# Mutations in a minibinder designed against MsrB

The target is peptide methionine sulfoxide reductase MsrB, an enzyme that repairs oxidized methionine in proteins. The site comprises an N-terminal helix, neighbouring strands and several loops, and the design facing it is a helical minibinder of 94 residues. All structures and binding effects described here are computed, not measured.

Target sequence: MLTWKDIINYSVKGNPLPDKRVEKTEEEWQDLLTPEQFRITRNKGTEAPHSGALCSSHEAGKYSCICCETPLFDSTIKFNSGTGWPSFTQPIKENAIKYHKDTSFGMLRVEVMCNTCDAHLGHVFPDGPEPSGLRYCINSESMKIVKERVSDEQ

Starting design: GRRRLRERFFRSLRRLYDDSKNPRLKREFEEVEKEIVREFGVDDPDAGGGRRQLKVALRELREFIEDFDPDDEDARIILLLYAPGLFEIFARLD

Computed backbone of the complex, before any changes:
């Protein structure tokens, strides 16, 4: 389980190696993404609070990167933070997320990115619920949910 | 009370960051930390989860500071990043 100490170390000392990399040109990303998805994931935009469909979603499944489709978060660790953005307590696996220190706006924060394709996802904060204490605050437009199929009784 | 001591703690940590080569500031931070341990009951064996979290976070910070290289810019950023986590732990205590 990742902790704030782990996030600090990754953001300053280096991130874990991803299972794979997906690299495309800016033009290739523009062709694949809507203008809003592109603005958020490739130009570090932020969606308005409570504006994303995934903020209040309760569906079972995996939240995958909108750019490269790599799984990032599991629905079982999603929680309602009251912030207007989807919130999670851990990534789906340790190397799914890349961390980068962010000194924007006169504040020291930790940016979170897809470790496979460098899509900007949002930020992580140490004010989350136990046991991790982490709150991954993620733009809805940076992800899509891949729904879990409900198995038949057979 | 506890609010003033918490403010002294973060002020002392900020001073250590700003003048990291001054050994007096390291000692001053250690003295404020000891007061935090006493005032918040960090070593109480019956302490709840919040006090145990504070105990762990303070131990980690102290260990980091013992080997801290003030000429290492990455180390200085790490020192500063300890503050947000500790602030949240303090905010959750009684």
């Amino acid at each position: 389980m990742l902790t704030w100490k782990d996030i600090i170390n990754y953001s300053v000392k280096g991130n874990p190696l991803p299972d794979k990399r997906v690299e495309k040109t800016e033009e290739e990303w523009q062709d694949l993404l809507t203008p809003e998805q592109f603005r958020i994931t490739r130009n570090k935009g932020t969606e308005a609070p409570h504006s994303g469909a995934l903020c209040s979603s309760h569906e079972a499944g995996k939240y995958s990167c909108i750019c490269c489709e790599t799984p990032l978060f599991d629905s079982t660790i999603k929680f309602n933070s009251g912030t207007g953005w989807p919130s999670f307590t851990q990534p789906i696996k340790e190397n799914a997320i890349k961390y980068h220190k962010d000194t924007s706006f006169g504040m020291l924060r930790v940016e979170v990115m897809c470790n496979t394709c460098d899509a900007h996802l949002g930020h992580v904060f140490p004010d989350g619920p136990e046991p991790s204490g982490l709150r991954y605050c993620i733009n809805s437009e940076s992800m899509k949910i891949v729904k879990e199929r409900v198995s038949d009784e057979q | 009370g506890r609010r003033r001591l918490r403010e002294r703690f973060f002020r002392s940590l900020r001073r250590l960051y700003d003048d990291s080569k001054n050994p007096r500031l390291k000692r001053e931070f250690e003295e404020v930390e000891k007061e935090i341990v006493r005032e918040f009951g960090v070593d109480d064996p019956d302490a709840g989860g919040g006090r145990r979290q504070l105990k762990v976070a303070l131990r980690e910070l102290r260990e980091f500071i013992e080997d801290f290289d003030p000429d290492d810019e990455d180390a200085r950023i790490i020192l500063l990043l300890y503050a947000p986590g500790l602030f949240e732990i303090f905010a959750r205590l009684d």

Each candidate is built from, and compared with, the best design so far, called the parent sequence. Mutations always refer to the binder.

## Q53R and P84G

In the Q53R/P84G variant, binding is predicted to be much stronger than in the starting design. On binder helix 3, Q53 hydrogen-bonds to target E130, whereas R53 forms a salt bridge with it and reaches target G133. Position 84, on helix 4, only grazes the target before and after, although binder Y82 now meets target W4 and binder I89 meets target P126. A positive charge plausibly suits this acidic loop, but either mutation could contribute. Both are carried forward.

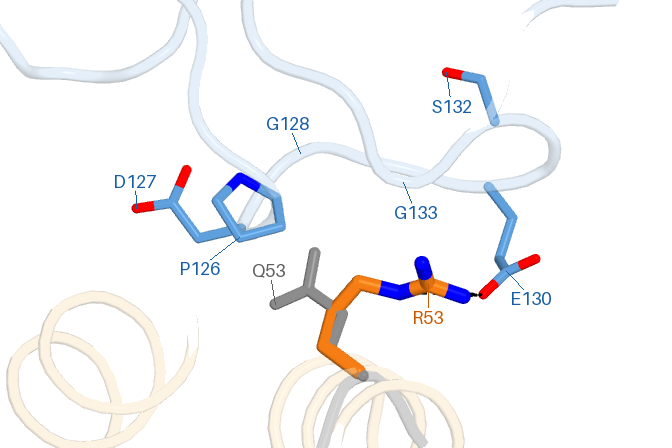
Q53R near target P126, D127 and E130, with the old binder laid onto the new pose, the old side chain gray, the new one orange and target residues blue. Throughout, dashed lines are the polar contacts of just the one model drawn; the text follows the consensus of the predictions, so the two can differ.

## I77T and L81S

Carrying I77T and L81S, the binder is expected to be weaker than the parent sequence. On helix 4, L81 rests against target I8 and L108, while the small, polar serine reaches only I8. T77 keeps the contact with target K101 and adds V12. Lost hydrophobic packing at position 81 may explain the decline, and neither mutation is kept.

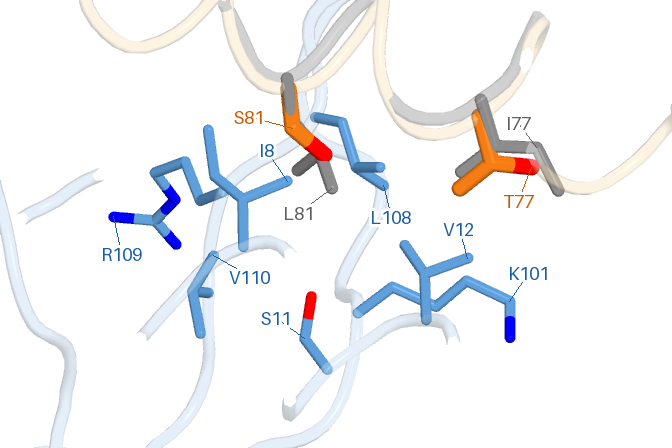
L81S and I77T with target I8, V12, K101 and L108.

## R4E and I77E

The R4E/I77E candidate is modelled as about equal to its parent in affinity. Position 4, on helix 1, has no lasting target contact in either form. E77 adds a salt bridge to the existing contact with target K101 and also touches V12. The cost of removing water from the charges may offset that pairing. The parent sequence stays.

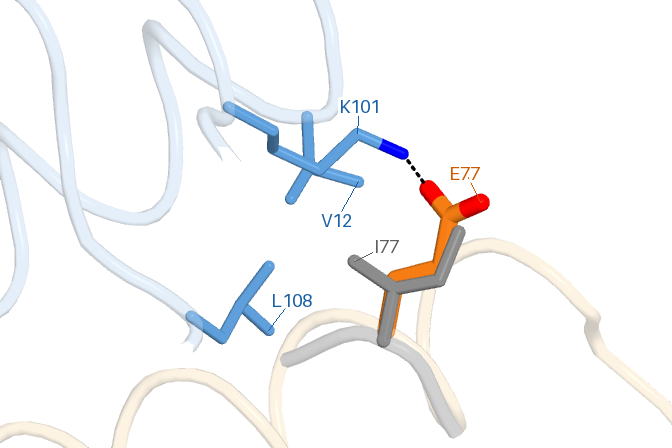
I77E with target V12, K101 and L108.

## R53I and E60Q

With R53I and E60Q, the predicted interaction is weaker than the parent's. Isoleucine still lies against target E130 and G133 but cannot form arginine's salt bridge, a likely source of the loss. Position 60, on helix 3, only brushes the target's N-terminal helix either way. The pair is discarded.

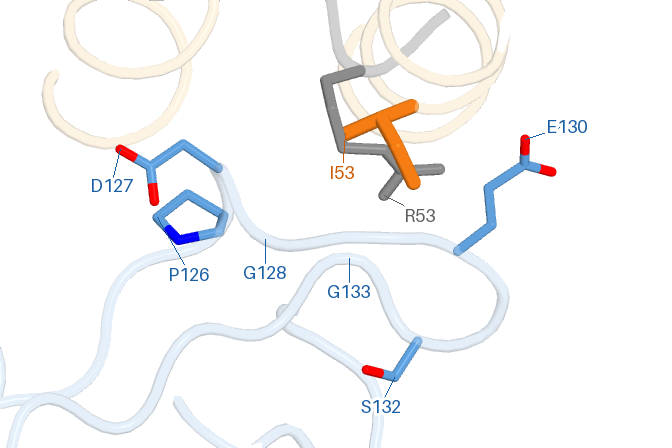
R53I with target D127, E130 and G133.

## G49Q and I77D

Bearing G49Q and I77D, the binder is expected to hold the target more tightly than its parent does. Where glycine made no lasting contact, Q49 on helix 3 hydrogen-bonds to the backbone of target G128 and leans on P129. D77 forms a salt bridge with target K101 and adds contacts with V12 and T103, while binder R53 gains a hydrogen bond to the target P126 backbone. Because E77 formed a similar bridge without evident benefit, the new loop contacts may matter more, although neither mutation is isolated. Both enter the parent sequence.

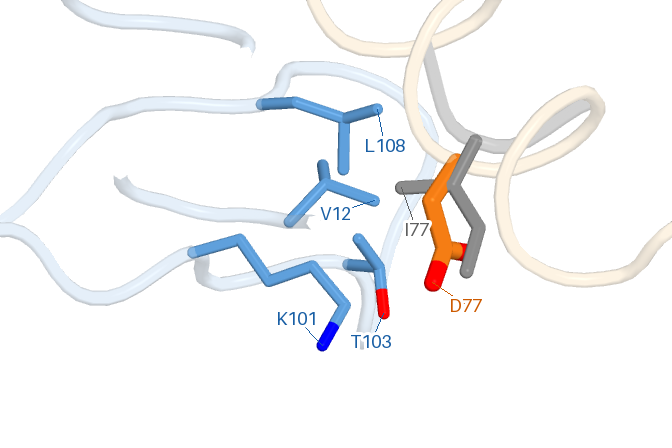
I77D with target V12, K101 and T103.

## Q49L and A57Q

The Q49L/A57Q candidate is predicted to be a stronger binder than its parent. L49 gives up the backbone hydrogen bond and lies against target P129 and E130. Further along helix 3, Q57 reaches target W4 and P126, where alanine had no persistent contact. Better coverage of these nonpolar rings may outweigh the lost bond. Both mutations are retained.

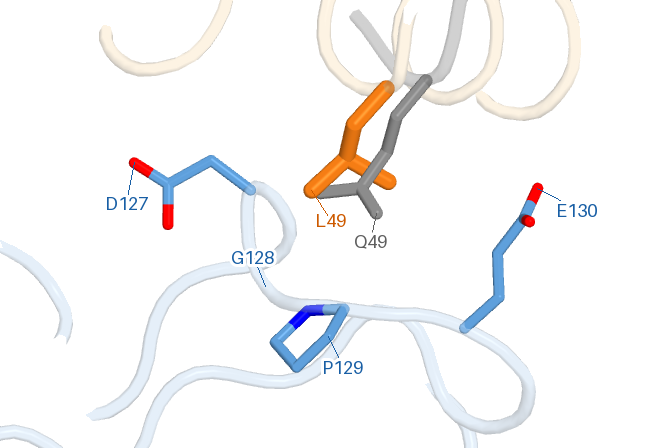
Q49L with target G128, P129 and E130.

## L81M and I89W

In the L81M/I89W variant, computed binding is much weaker than in the parent sequence. M81 extends beyond leucine's contacts to target S11, V12, K101 and V110. On the same helix, W89 replaces packing against target P126 with a hydrogen bond to its backbone. Binder R52 loses its salt bridge with target E130 as R53 gains one, and binder L49 leaves target P129. The larger side chains may unsettle the fit against the loop, and neither is kept.

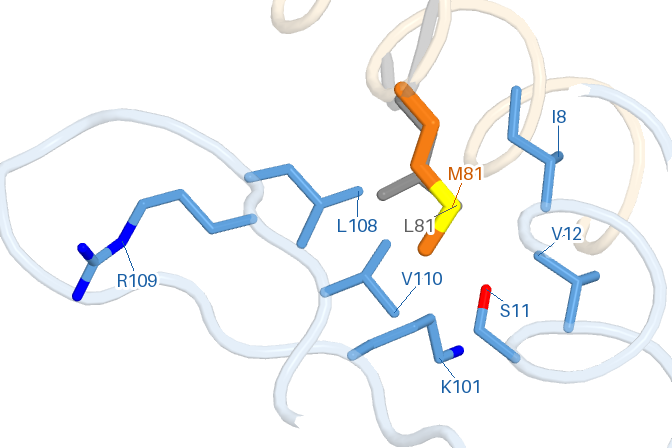
L81M with target I8, V12, L108 and V110.

## L80F and L81W

Carrying L80F and L81W, the binder is expected to be far weaker than its parent. F80 touches target L108, as leucine did, while W81 spreads over target K101 to T103 and L108 to V110. Meanwhile, binder Q57 loses target P126, binder F87 loses target M107, and binder D77 no longer rests against target K101. The adjacent aromatic rings may be too bulky together. The parent sequence is unchanged.

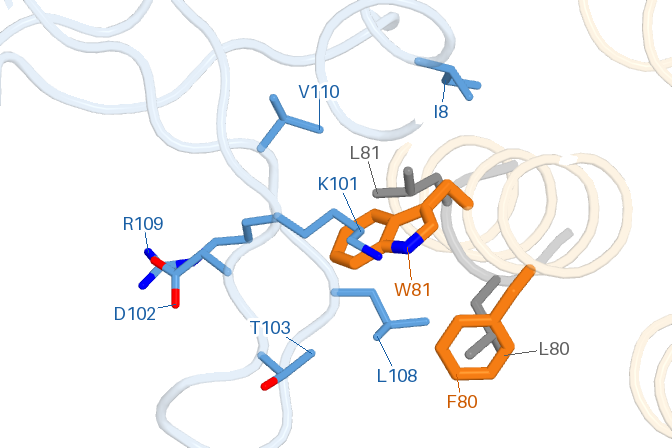
L81W and L80F with target I8, K101, L108 and V110.

## R53F and D77K

The R53F/D77K candidate is a much weaker binder than its parent in the prediction. It yields no reliable bound structure, so its contacts cannot be interpreted. Chemically, phenylalanine cannot supply the hydrogen bond from R53 to the target P126 backbone, and lysine would set a like charge beside target K101. Both mutations are dropped.

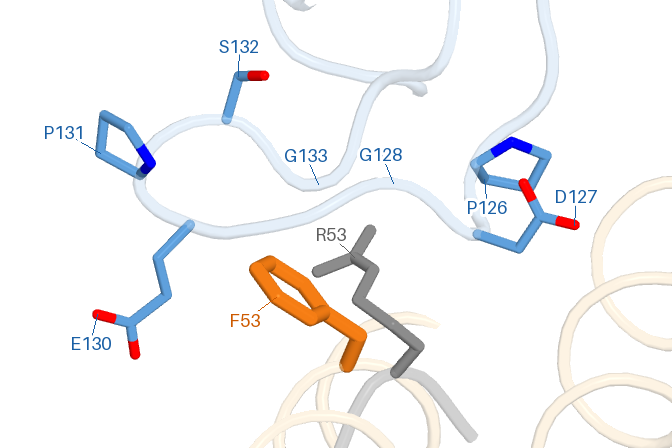
R53F with target P126, D127 and E130.

## F87M and E88A

With F87M and E88A, predicted binding is about as strong as the parent's. On helix 4, position 87 trades target M107 for L108. A88 removes a negative charge near target D127 but gives up most of the contact with target F125. These effects may cancel, and the parent sequence stands.

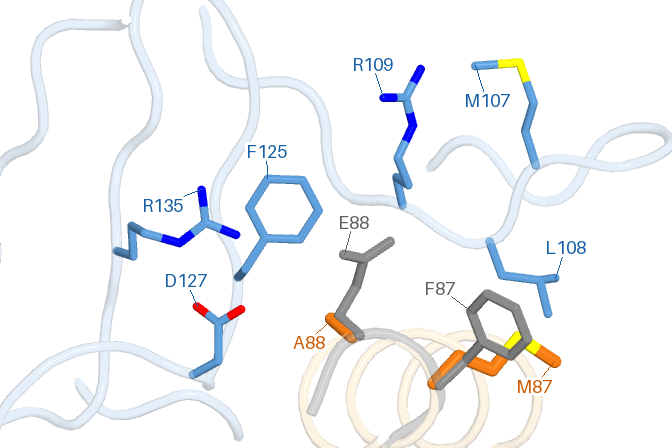
E88A and F87M with target M107, L108, F125 and D127.

## L49Y and Q57M

Bearing L49Y and Q57M, the binder is expected to be weaker than its parent. Y49 keeps target P129 but exchanges E130 for G128, while M57 touches the same target residues as glutamine. Binder R52 and R53 lose packing against target E130 and D127, respectively, which suggests a poorer fit along the loop. Neither mutation is adopted.

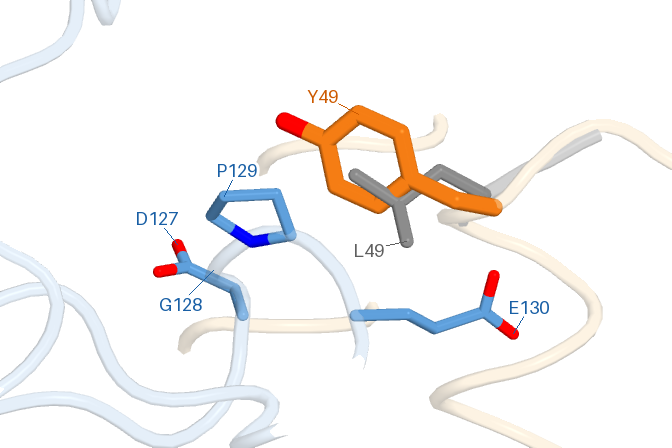
L49Y with target G128, P129 and E130.

## E88Q and R92N

The E88Q/R92N candidate is modelled as neither clearly stronger nor weaker than its parent. Q88 preserves the contact with target F125 without a negative charge near D127. At the end of helix 4, N92 replaces a salt bridge to target D127 with a hydrogen bond, loses the bond to the target S81 backbone and removes a like charge near target R135. Lost attraction may balance relieved repulsion. The parent sequence stays.

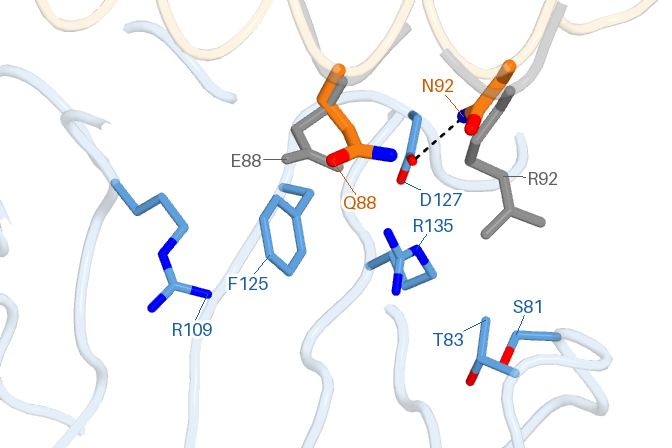
E88Q and R92N with target S81, F125, D127 and R135.

## R53M and Q57Y

In the R53M/Q57Y variant, binding is predicted to be far weaker than in the parent sequence. M53 retains target G133 but loses D127 and the hydrogen bond to the P126 backbone. Y57 bonds to that backbone instead, while binder I89 loses contact with target P126. Supplying the bond from another position apparently does not make up for these losses, and the pair is discarded.

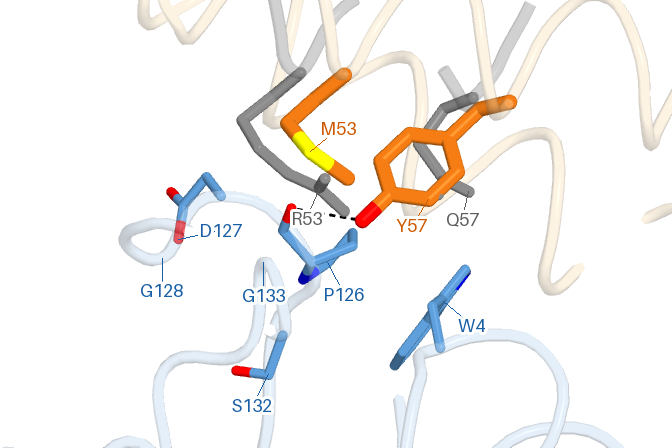
R53M and Q57Y with target W4, P126, D127 and G133.

## L49R and L81F

Carrying L49R and L81F, the binder is expected to perform much like its parent. R49 lies against target G128 and P129, leaving E130 without forming a salt bridge. F81 adds contacts with target S11, V12, K101, R109 and V110, and binder helix 1 reaches target G106 and M107, but binder D77 loses packing against target V12 and K101. A large ring can therefore be accommodated at position 81, at least in this pairing. Neither mutation is carried forward.

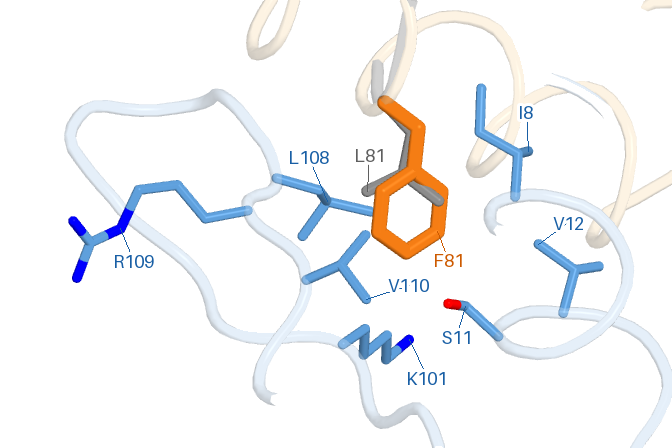
L81F with target I8, V12, K101 and V110.

## R53K and F87I

The R53K/F87I candidate is predicted to be weaker than its parent. Lysine preserves the charge but hydrogen-bonds to the backbone of target D127 and G128 instead of P126, and binder L49 loses target P129. I87 gives up the contact with target M107. Arginine's shape may matter as well as its charge, although position 87 could also account for the decline. The parent sequence is retained.

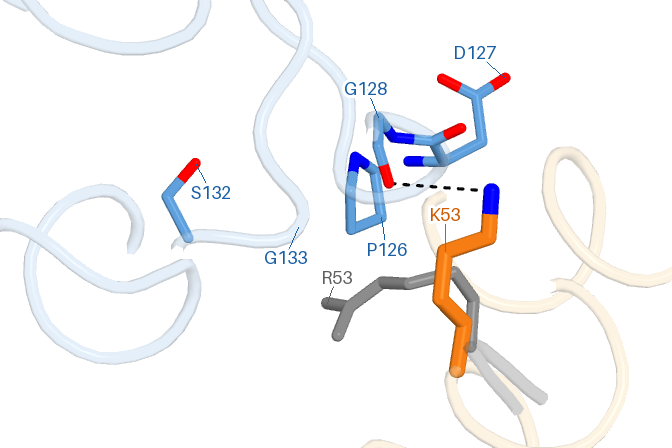
R53K with target P126, D127 and G128.

## R53A and G85S

With R53A and G85S, computed binding is much weaker than the parent's. A53 touches only target D127, losing G133 and the hydrogen bond to the P126 backbone. On helix 4, S85 presses against target W4 and P126, which glycine only skimmed, and binder I89 loses target P126 and D127. Both the truncated arginine and crowding by serine could be responsible. Neither mutation is kept.

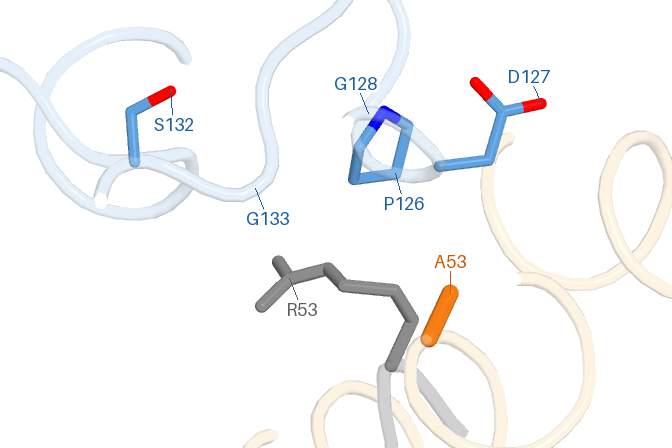
R53A with target P126, D127 and G133.

## Final design

The best design is the Q49L/A57Q candidate, which differs from the start by G49L, Q53R, A57Q, I77D and P84G. It is predicted to bind much more strongly than the starting design, with a confidently modelled interface.

Final sequence: GRRRLRERFFRSLRRLYDDSKNPRLKREFEEVEKEIVREFGVDDPDAGLGRRRLKVQLRELREFIEDFDPDDEDARDILLLYAGGLFEIFARLD

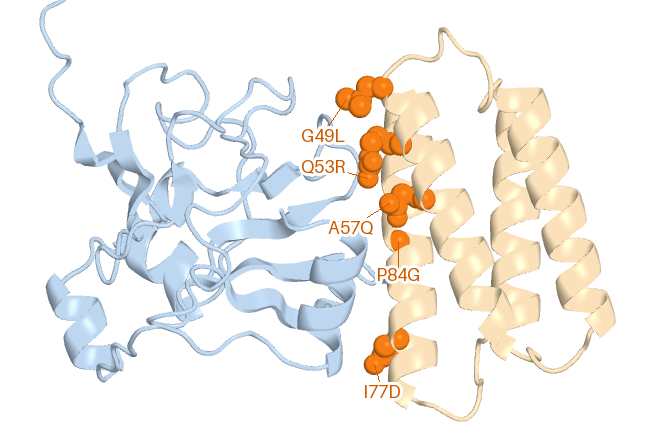
The final complex, with the target pale blue, the binder pale orange and the side chains that differ from the start shown as orange spheres.

## What the predictions favor

The predictions favor a close fit to the target's acidic loop from P126 to G133. Binder position 53 appears best served by arginine, which offers positive charge and a hydrogen bond to the loop backbone. Every candidate replacing that arginine is predicted to be weaker, although each also carries a second mutation. Around it, binder L49 covers target P129, R52 pairs with target E130, Q57 spans target W4 and P126, and I89 rests on target P126 and D127.

On binder helix 4, the favored arrangement sets hydrophobic I78, L80, L81 and Y82 against the patch formed by target W4, I8, V12 and L108, with an acidic residue at position 77 facing target K101. Binder positions 88 and 92 appear more tolerant.

The predictions argue against serine at binder position 81, lysine at 77 and added bulk that disturbs the loop contacts, with the caveat that these were only tried alongside other mutations. A wider footprint alone is not favored, since methionine, tryptophan and phenylalanine at position 81 all touch more of the target than leucine without yielding a better candidate.